# Reshaping a nanobody against a fibronectin type-III domain protein

The target is a fibronectin type-III domain-containing protein from candidate division WOR_3 bacterium SM23_60, and the binder is a nanobody. All structures and binding outcomes here are predicted, and none is measured.

Target sequence: MTKTRFLLGFLFVLTVLMACKDPEEFEPDDPYDEEAPAPPVIIRPLPGAVFACGNSKTVFFDWTAVQGGQQYEIQIDTSANFSTDSVYSADNPPTMINLIRYGARTTYYCRIRAGSVYWRTLYTDWSDVRIFYLVREI

Starting nanobody: QVQLQESGGGLVQAGGSLRLSCAASGNTSSILAMGWYRQAPGKEREFVAAIKRNGRTNYADSVKGRFTISRDNAKNTVYLQMNSLKPEDTAVYYCASFPSKYWGQGTQVTVSS

Predicted complex (target, then binder):
């Protein structure tokens, strides 16, 4: 019965994994003043993506996760200056959002930022703007 | 749902003071922080100050030493004391809660020279 030696190696691995779980330097007063990191980078929709659809399309949004981010705000507008202030929330990438097509072609602008209570400003800056289109099916 | 109501804006001469208030109501137990942002004409909305649930405060560099954020937990109300006001502080001031996407309607602050 030569299987008994296996157990000692297994216990050593478990001990090492437990030592890496907690951020040891967290203190309530200090962690609430971190500088916000760089904004997320939009992965999808791809730049200039075109979606053929009927009256609406459920669009897949994906972006780079930001370390320490607790939620994400996604601003989507048909105006390049985001004048309607339409904001969606997600806990993590990715998400799906149903969008209306207006007329034969609708231009959409979107940007994403991450939020955390631990960051001095609560939010990152906005990502670069992503442009995509909904178009009528032919 | 969280409702936010700003008050206390107005017209003031440079060097003067104003005190803004933001009352929160509704499901306030989920609020981890409350803050003030401002938007001058033709500019993006910018961070001014925040107060976290644990009492930690943070300020934009442009207002440090002049503005003070504080909280009355019994009233679910956050205050922004603005001293030594400058014409550059002219903006609409918005209250916001975190992690909620809820914003107040804003209150105008105008600082005349």
């Amino acid at each position: 019965m030569t299987k008994t030696r296996f157990l000692l190696g297994f216990l050593f691995v478990l001990t090492v994994l437990m030592a890496c779980k907690d951020p040891e330097e967290f203190e309530p007063d200090d962690p609430y003043d971190e500088e916000a990191p760089a904004p997320p980078v939009i992965i999808r929709p791809l730049p200039g993506a075109v979606f053929a659809c009927g009256n609406s399309k459920t669009v897949f949004f994906d972006w780079t996760a930001v370390q320490g981010g607790q939620q994400y705000e996604i601003q989507i507008d048909t105006s390049a200056n985001f004048s309607t202030d339409s904001v969606y929330s997600a806990d993590n990438p990715p998400t799906m959002i149903n969008l209306i097509r207006y007329g034969a072609r609708t231009t959409y602008y979107c940007r994403i930022r991450a939020g955390s209570v631990y960051w001095r400003t609560l939010y990152t800056d906005w990502s670069d703007v992503r442009i995509f289109y909904l178009v009528r099916e032919i | 749902q969280v409702q936010l109501q700003e008050s206390g804006g107005g017209l003031v001469q440079a060097g003067g003071s104003l005190r803004l208030s933001c009352a929160a109501s509704g499901n306030t137990s989920s609020i981890l922080a409350m803050g003030w942002y401002r938007q001058a004409p033709g500019k993006e909305r910018e961070f001014v100050a925040a107060i976290k649930r644990n009492g930690r405060t943070n300020y934009a560099d442009s207002v440090k030493g002049r503005f003070t954020i504080s909280r009355d937990n019994a009233k679910n109300t956050v205050y922004l004391q603005m001293n030594s006001l400058k014409p550059e502080d002219t903006a609409v001031y918005y209250c916001a809660s975190f992690p909620s996407k809820y914003w107040g309607q804003g209150t105008q602050v105008t600082v005349s020279s």

Residues are numbered sequentially along each chain, without an antibody numbering scheme.

The starting design sits across several strands and loops of the target. Its CDR2 meets the loops carrying target Y32, D33 and V117 to L122, while CDR3 lies near target Q71 and Y123. The framework also takes part: binder Y37 and F47 contact target T121, and binder E44 forms a salt bridge with target R111.

Each step makes substitutions in the working design, the best so far, and is compared with it.

## Step 1: F98D

Binder F98, in CDR3, packs against target Q71, G115, S116, V117, L122 and Y123. With aspartate here, the variant ranks far worse and is dropped. No reliable pose emerges, probably because a small, charged group cannot replace a ring on this uncharged patch.

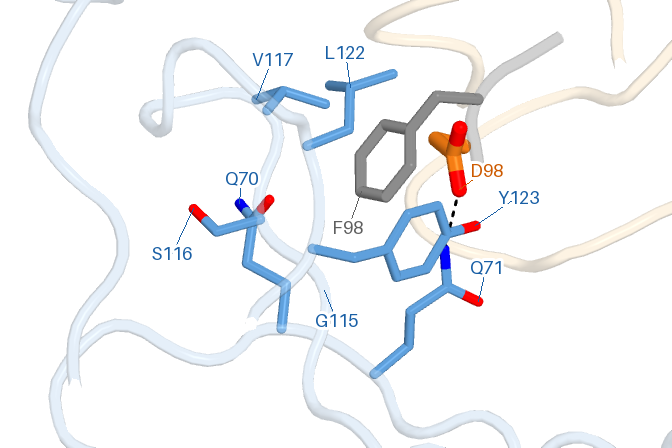
F98D near target Q71, V117, L122 and Y123, with the old side chain gray, the new one orange and target residues blue. Here and below, any dashes link polar atoms that lie close in one sampled model; the description keeps to bonds found in a majority of the models.

## Step 2: K52R+T57V

In CDR2, binder K52 hydrogen-bonds to the backbone of target Y32, V117 and W119 and rests against Y32 and L122. Binder T57 has no lasting contact. The pair underperforms in silico and is discarded. Its placement is uncertain, and neither substitution can be singled out.

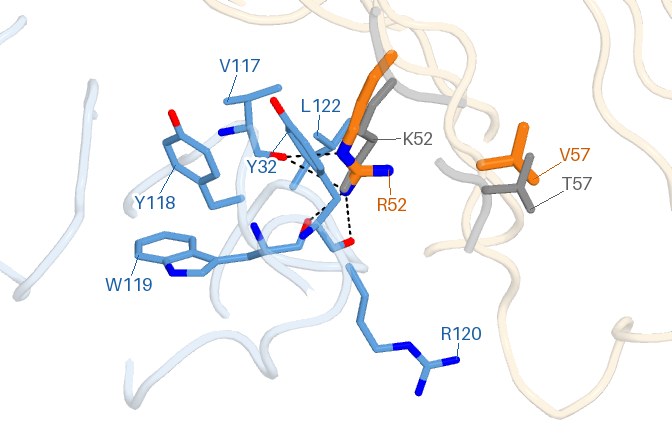
K52R+T57V beside target Y32, V117, W119 and L122.

## Step 3: K52R+Y102S

The same backbone-binding lysine changes along with binder Y102, a CDR3 residue with no steady target contact. This variant comes out behind in the prediction, so the starting design stays.

Binder R52 keeps the backbone hydrogen bonds but leans on target V117 instead of L122, and S102 makes no steady contact either. Binder E44 loses its salt bridge to target R111. The bulkier arginine may shift how the nanobody sits.

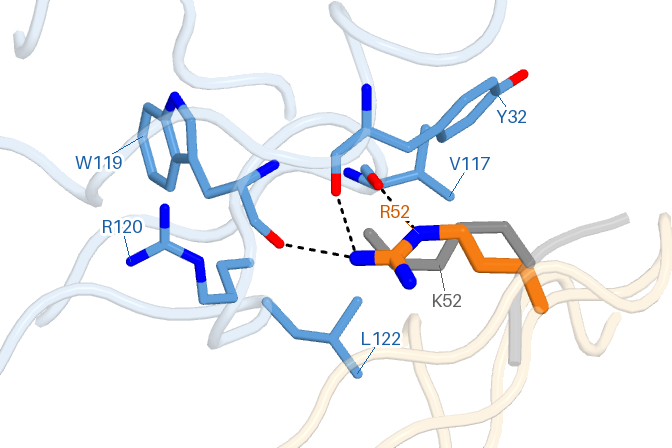
K52R among target Y32, V117, W119 and L122.

## Step 4: K52R+S100R

Here the lysine substitution accompanies one at binder S100, in CDR3, which only grazes target Y123. The combination ranks worse and is set aside, with no dependable pose to inspect. As the common element of steps 2 to 4, K52R looks suspect in this background, though it is never tested alone.

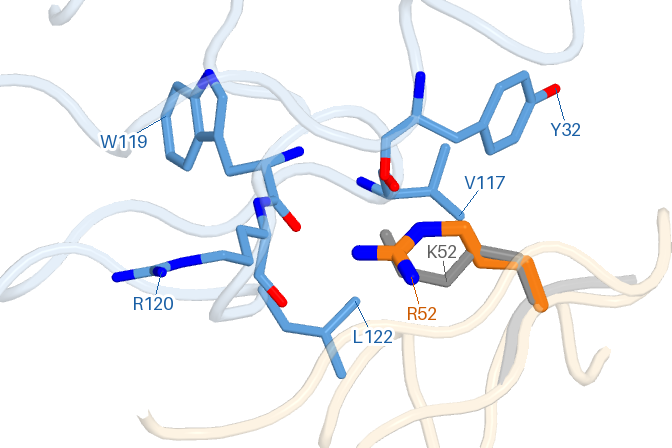
K52R laid onto the earlier design's pose, near target Y32, V117 and W119.

## Step 5: S100R+Y102S

Both substitutions fall in CDR3, where binder S100 brushes target Y123 and Y102 has no regular partner. The variant outperforms the starting design in silico and becomes the working design.

Binder R100 packs against target E73 and V87 and forms a salt bridge with E73, despite the like charge of target R113 nearby. Binder R45 gains a salt bridge and W103 a hydrogen bond to target D85, while binder Y37 loses its bond to the target T121 backbone. Reaching this acidic patch plausibly helps, although S102 could contribute without touching the target.

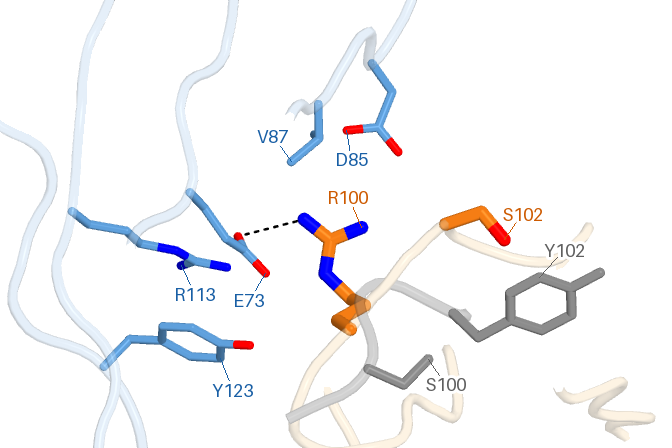
S100R+Y102S with target E73, D85, V87, R113 and Y123.

## Step 6: F98S

Serine replaces the binder ring that lies against target V117, L122 and Y123. The result falls far behind in the prediction, and F98 stays. The model finds no convincing pose. Since serine is neutral, losing the ring appears costly even without adding a charge.

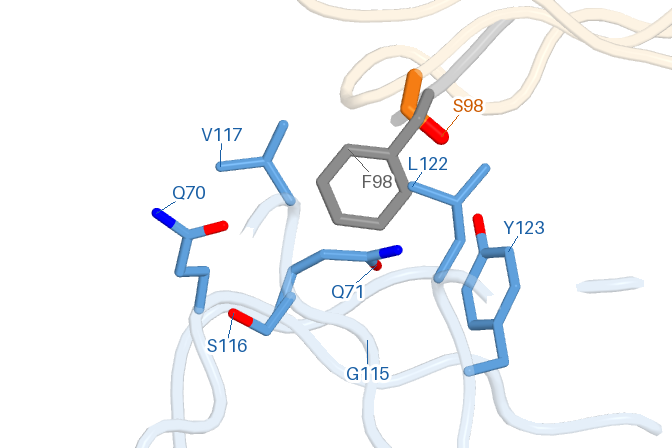
F98S laid onto the earlier design's pose, near target Q71, V117, L122 and Y123.

## Step 7: F98L

Leucine offers the same target patch a branched hydrocarbon in place of the binder's phenyl ring. It ranks far worse and is rejected. With no settled pose, the explanation is tentative: hydrophobicity alone seems insufficient, and the ring's breadth and flatness may matter.

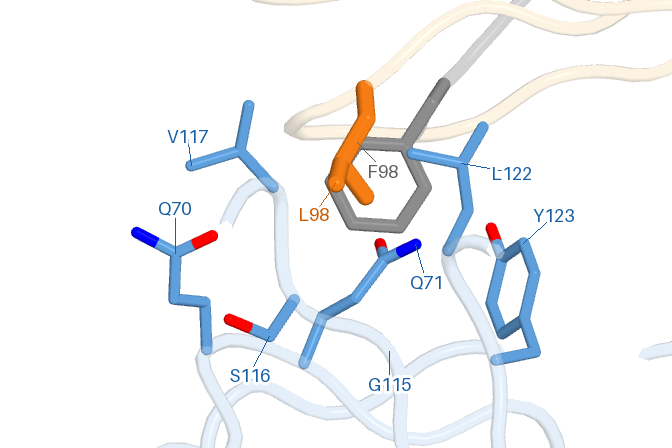
F98L facing target G115, S116, V117, L122 and Y123.

## Step 8: N58M

Binder N58, in CDR2, hydrogen-bonds to target D33 and packs against target R120. Methionine underperforms by a wide margin in silico and is not kept. The complex is not reliably placed, perhaps because the longer side chain crowds the site and offers no comparable hydrogen bond.

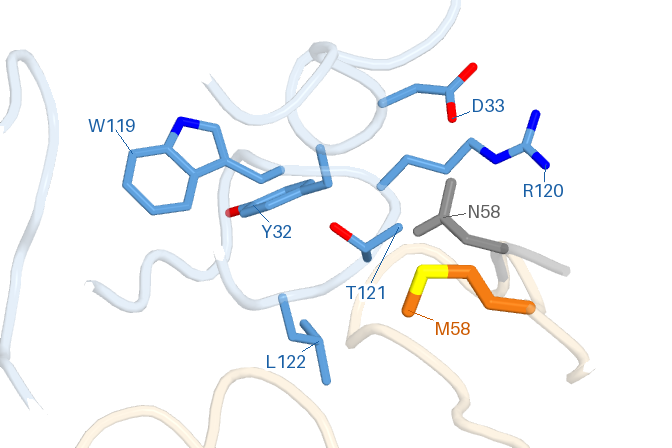
N58M near target Y32, D33 and R120.

## Step 9: L32K+N58P

Binder L32, in CDR1, rests on target V117, while binder N58 contacts target D33 and R120. Changing both puts the variant far behind in the prediction, and the working design stands. No trustworthy pose results. Proline removes a polar side chain and constrains the backbone, making it a plausible cause, but this step cannot separate the two.

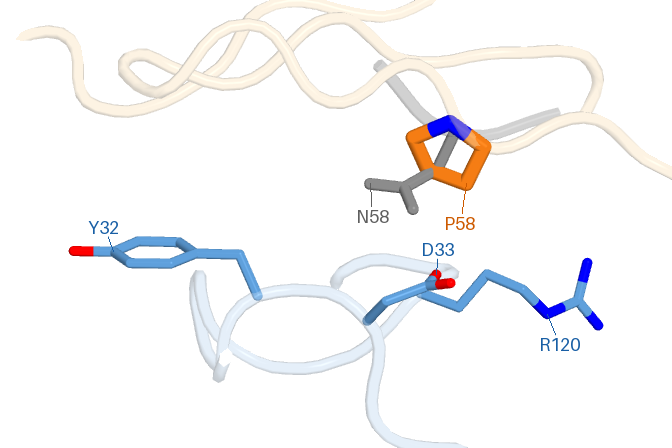
N58P beside target Y32, D33 and R120.

## Step 10: P99T+K101R

In CDR3, binder P99 packs against target Q71, and K101 has no persistent contact. The variant ranks far worse and is abandoned. Its pose is unresolved. Proline may hold the loop in shape beside F98, though an effect of K101R cannot be excluded.

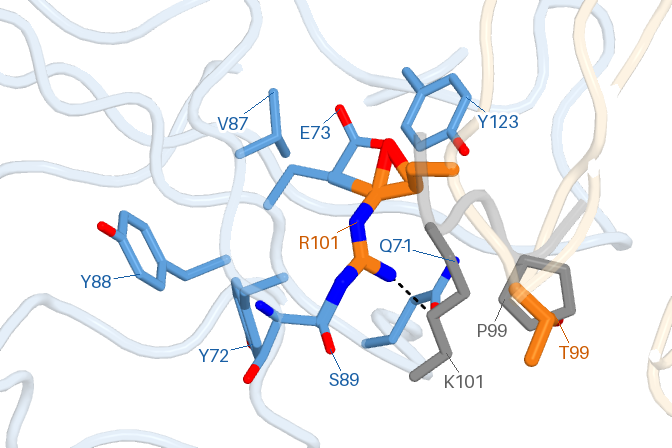
P99T+K101R near target Q71, E73, V87 and Y123.

## Step 11: R100V

Binder R100 pairs with target E73 and packs against target V87. Valine underperforms in silico, so arginine is retained.

Binder V100 only skims target Q71. Binder W103 loses its bond to target D85, while binder Y37 regains its bond to the target T121 backbone. This single substitution supports a contribution from R100 itself, probably through its reach and charge.

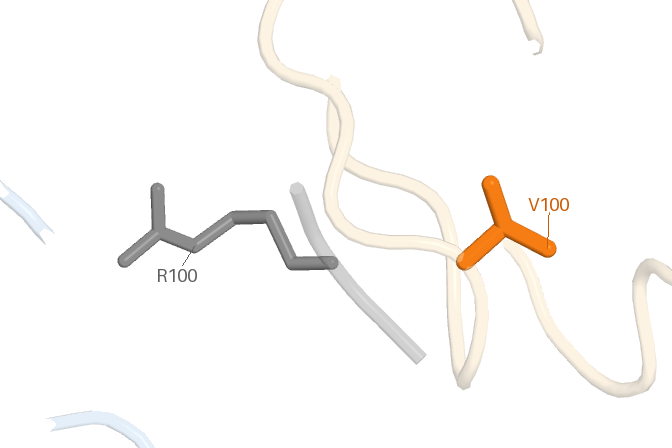
R100V with the old binder laid onto the new pose and no target residue close enough to be drawn.

## Step 12: K52R+N58S

Binder K52 bonds to the backbone of target Y32, V117 and W119, and binder N58 contacts target D33 and R120. Together, the substitutions come out ahead in the prediction, and both enter the working design.

Binder R52 preserves the backbone bonds and packs against target Y32 and V117. Binder S58 gives up target D33 but bonds to the backbone of R120, still packing against that residue. Binder F47 now also touches target R120, and binder N54 trades packing for a hydrogen bond with target Y32. The salt bridges from binder E44 and R45 disappear.

The smaller serine may let CDR2 settle in a way that accommodates arginine. However, neither is tested alone, and CDR3 has changed since the earlier K52R variants.

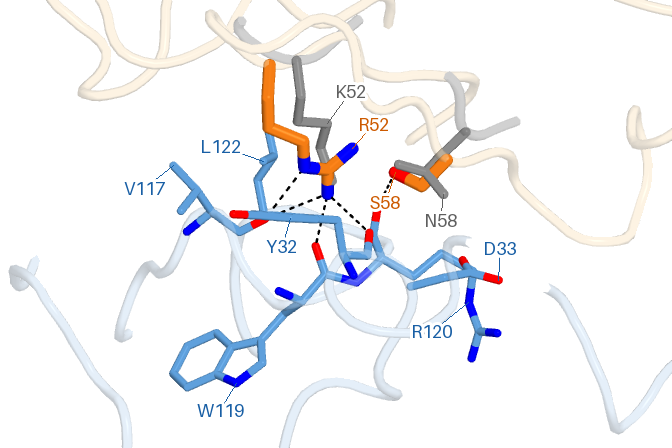
K52R+N58S among target Y32, D33, V117, W119 and R120.

## Step 13: L32K

Lysine replaces the CDR1 leucine that packs against target V117. The variant ranks better and is carried forward. Binder K32 hardly reaches V117, so the contacts do not explain the gain. The result does cast more suspicion on proline in step 9, albeit in a different background.

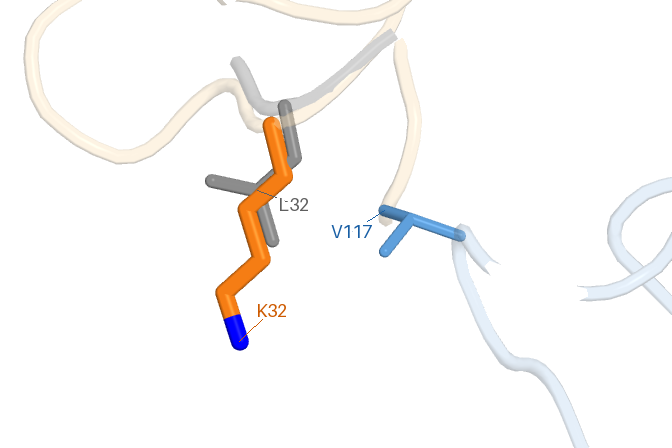
L32K next to target V117.

## Step 14: S58G+R100S

Binder S58 bonds to the target R120 backbone. Binder R100 now forms salt bridges with target E73 and D85, and its backbone bonds to target Y123. Shortening both makes the variant underperform heavily in silico, and it is discarded. No clear pose remains. Removing polar side chains on separate loops likely costs too much, though their shares are unknown.

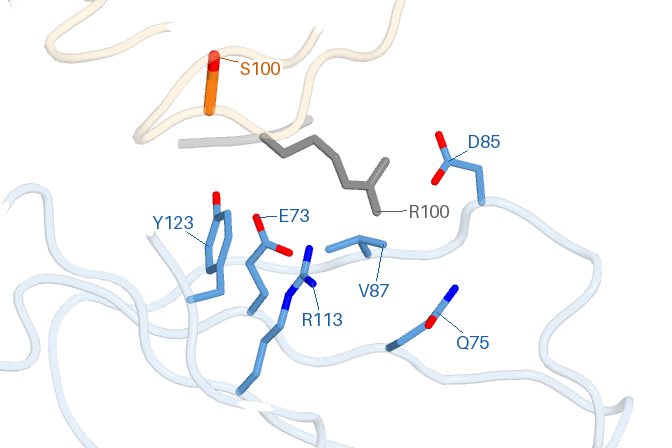
R100S near target E73, D85, R113 and Y123.

## Step 15: Y59L+F98A

Binder Y59, in CDR2, lightly touches target R120, while binder F98 covers the patch around target V117 and L122. The pair comes out far behind in the prediction and is not adopted. There is no credible pose. Earlier results point to loss of the phenyl ring, leaving the effect of Y59L unknown.

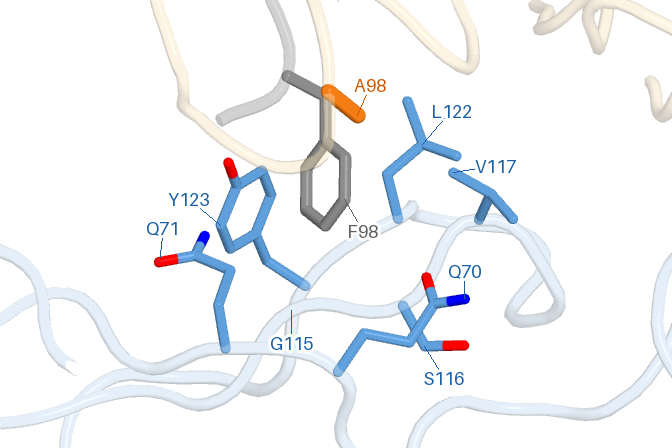
F98A facing target Q71, V117, L122 and Y123.

## Step 16: R52K+F98I

Binder R52, bonded to the backbone of target Y32, V117 and W119, reverts to lysine, and isoleucine replaces the ring lying against target L122 and Y123. This variant ranks far worse, leaving the working design unchanged. The pose is again uncertain. Losing F98 could account for the result, so it says little about position 52.

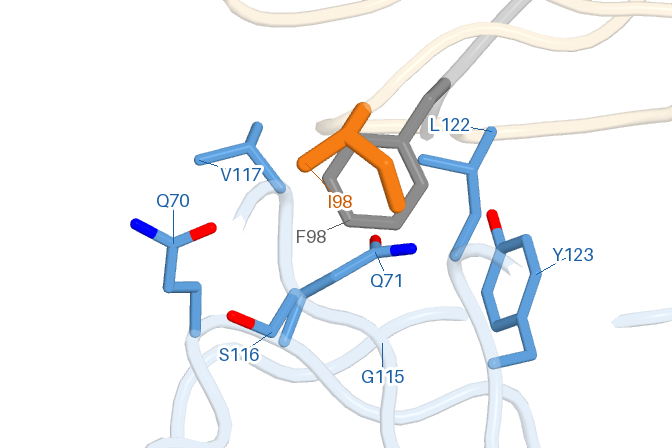
F98I near target G115, S116, V117, L122 and Y123.

## The final design

The best design is that of step 13, carrying L32K+K52R+N58S+S100R+Y102S. It ranks far better than the start, and its interface is predicted with confidence.

Final nanobody: QVQLQESGGGLVQAGGSLRLSCAASGNTSSIKAMGWYRQAPGKEREFVAAIRRNGRTSYADSVKGRFTISRDNAKNTVYLQMNSLKPEDTAVYYCASFPRKSWGQGTQVTVSS

In this model, binder E44 again pairs with target R111, and binder R56 forms its salt bridge with target D30 rather than D33. Like charges remain close in two places: binder K64 near target R120, and binder R100 near target R113.

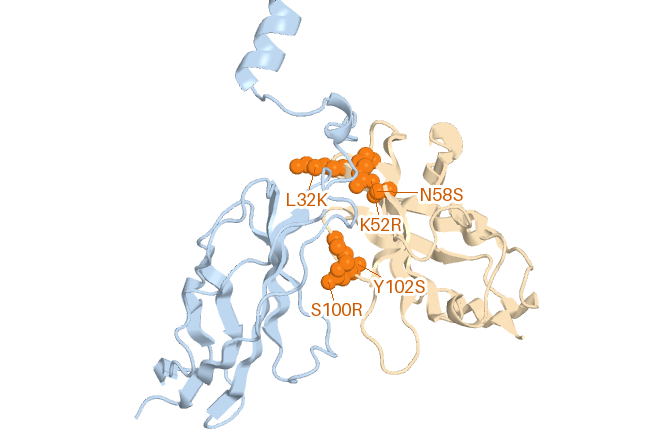
The whole final complex, with the target pale blue, the binder pale orange and side chains that differ from the start as orange spheres.

## What this target wants from a binder

The predictions favor a broad aromatic side chain at binder position 98, against target Q71, G115 to V117, L122 and Y123. Every replacement tried for phenylalanine, whether charged, polar or aliphatic, ranks far worse, and other aromatics are untested. At binder position 100, they favor a long, positive side chain that reaches target E73 and D85.

In CDR2, the modelled interface relies on hydrogen bonds to the target's backbone. Binder position 52 suits a basic donor for target Y32, V117 and W119, with arginine favored only in the variants that also have serine at 58. That position appears to prefer a compact polar side chain beside target R120. Lysine is preferred to leucine at binder position 32, for reasons the contacts leave open.

The predictions argue against giving up F98, shortening R100 or placing methionine at 58. Proline or glycine at 58 and replacement of P99 also look risky, though that evidence comes only from paired substitutions.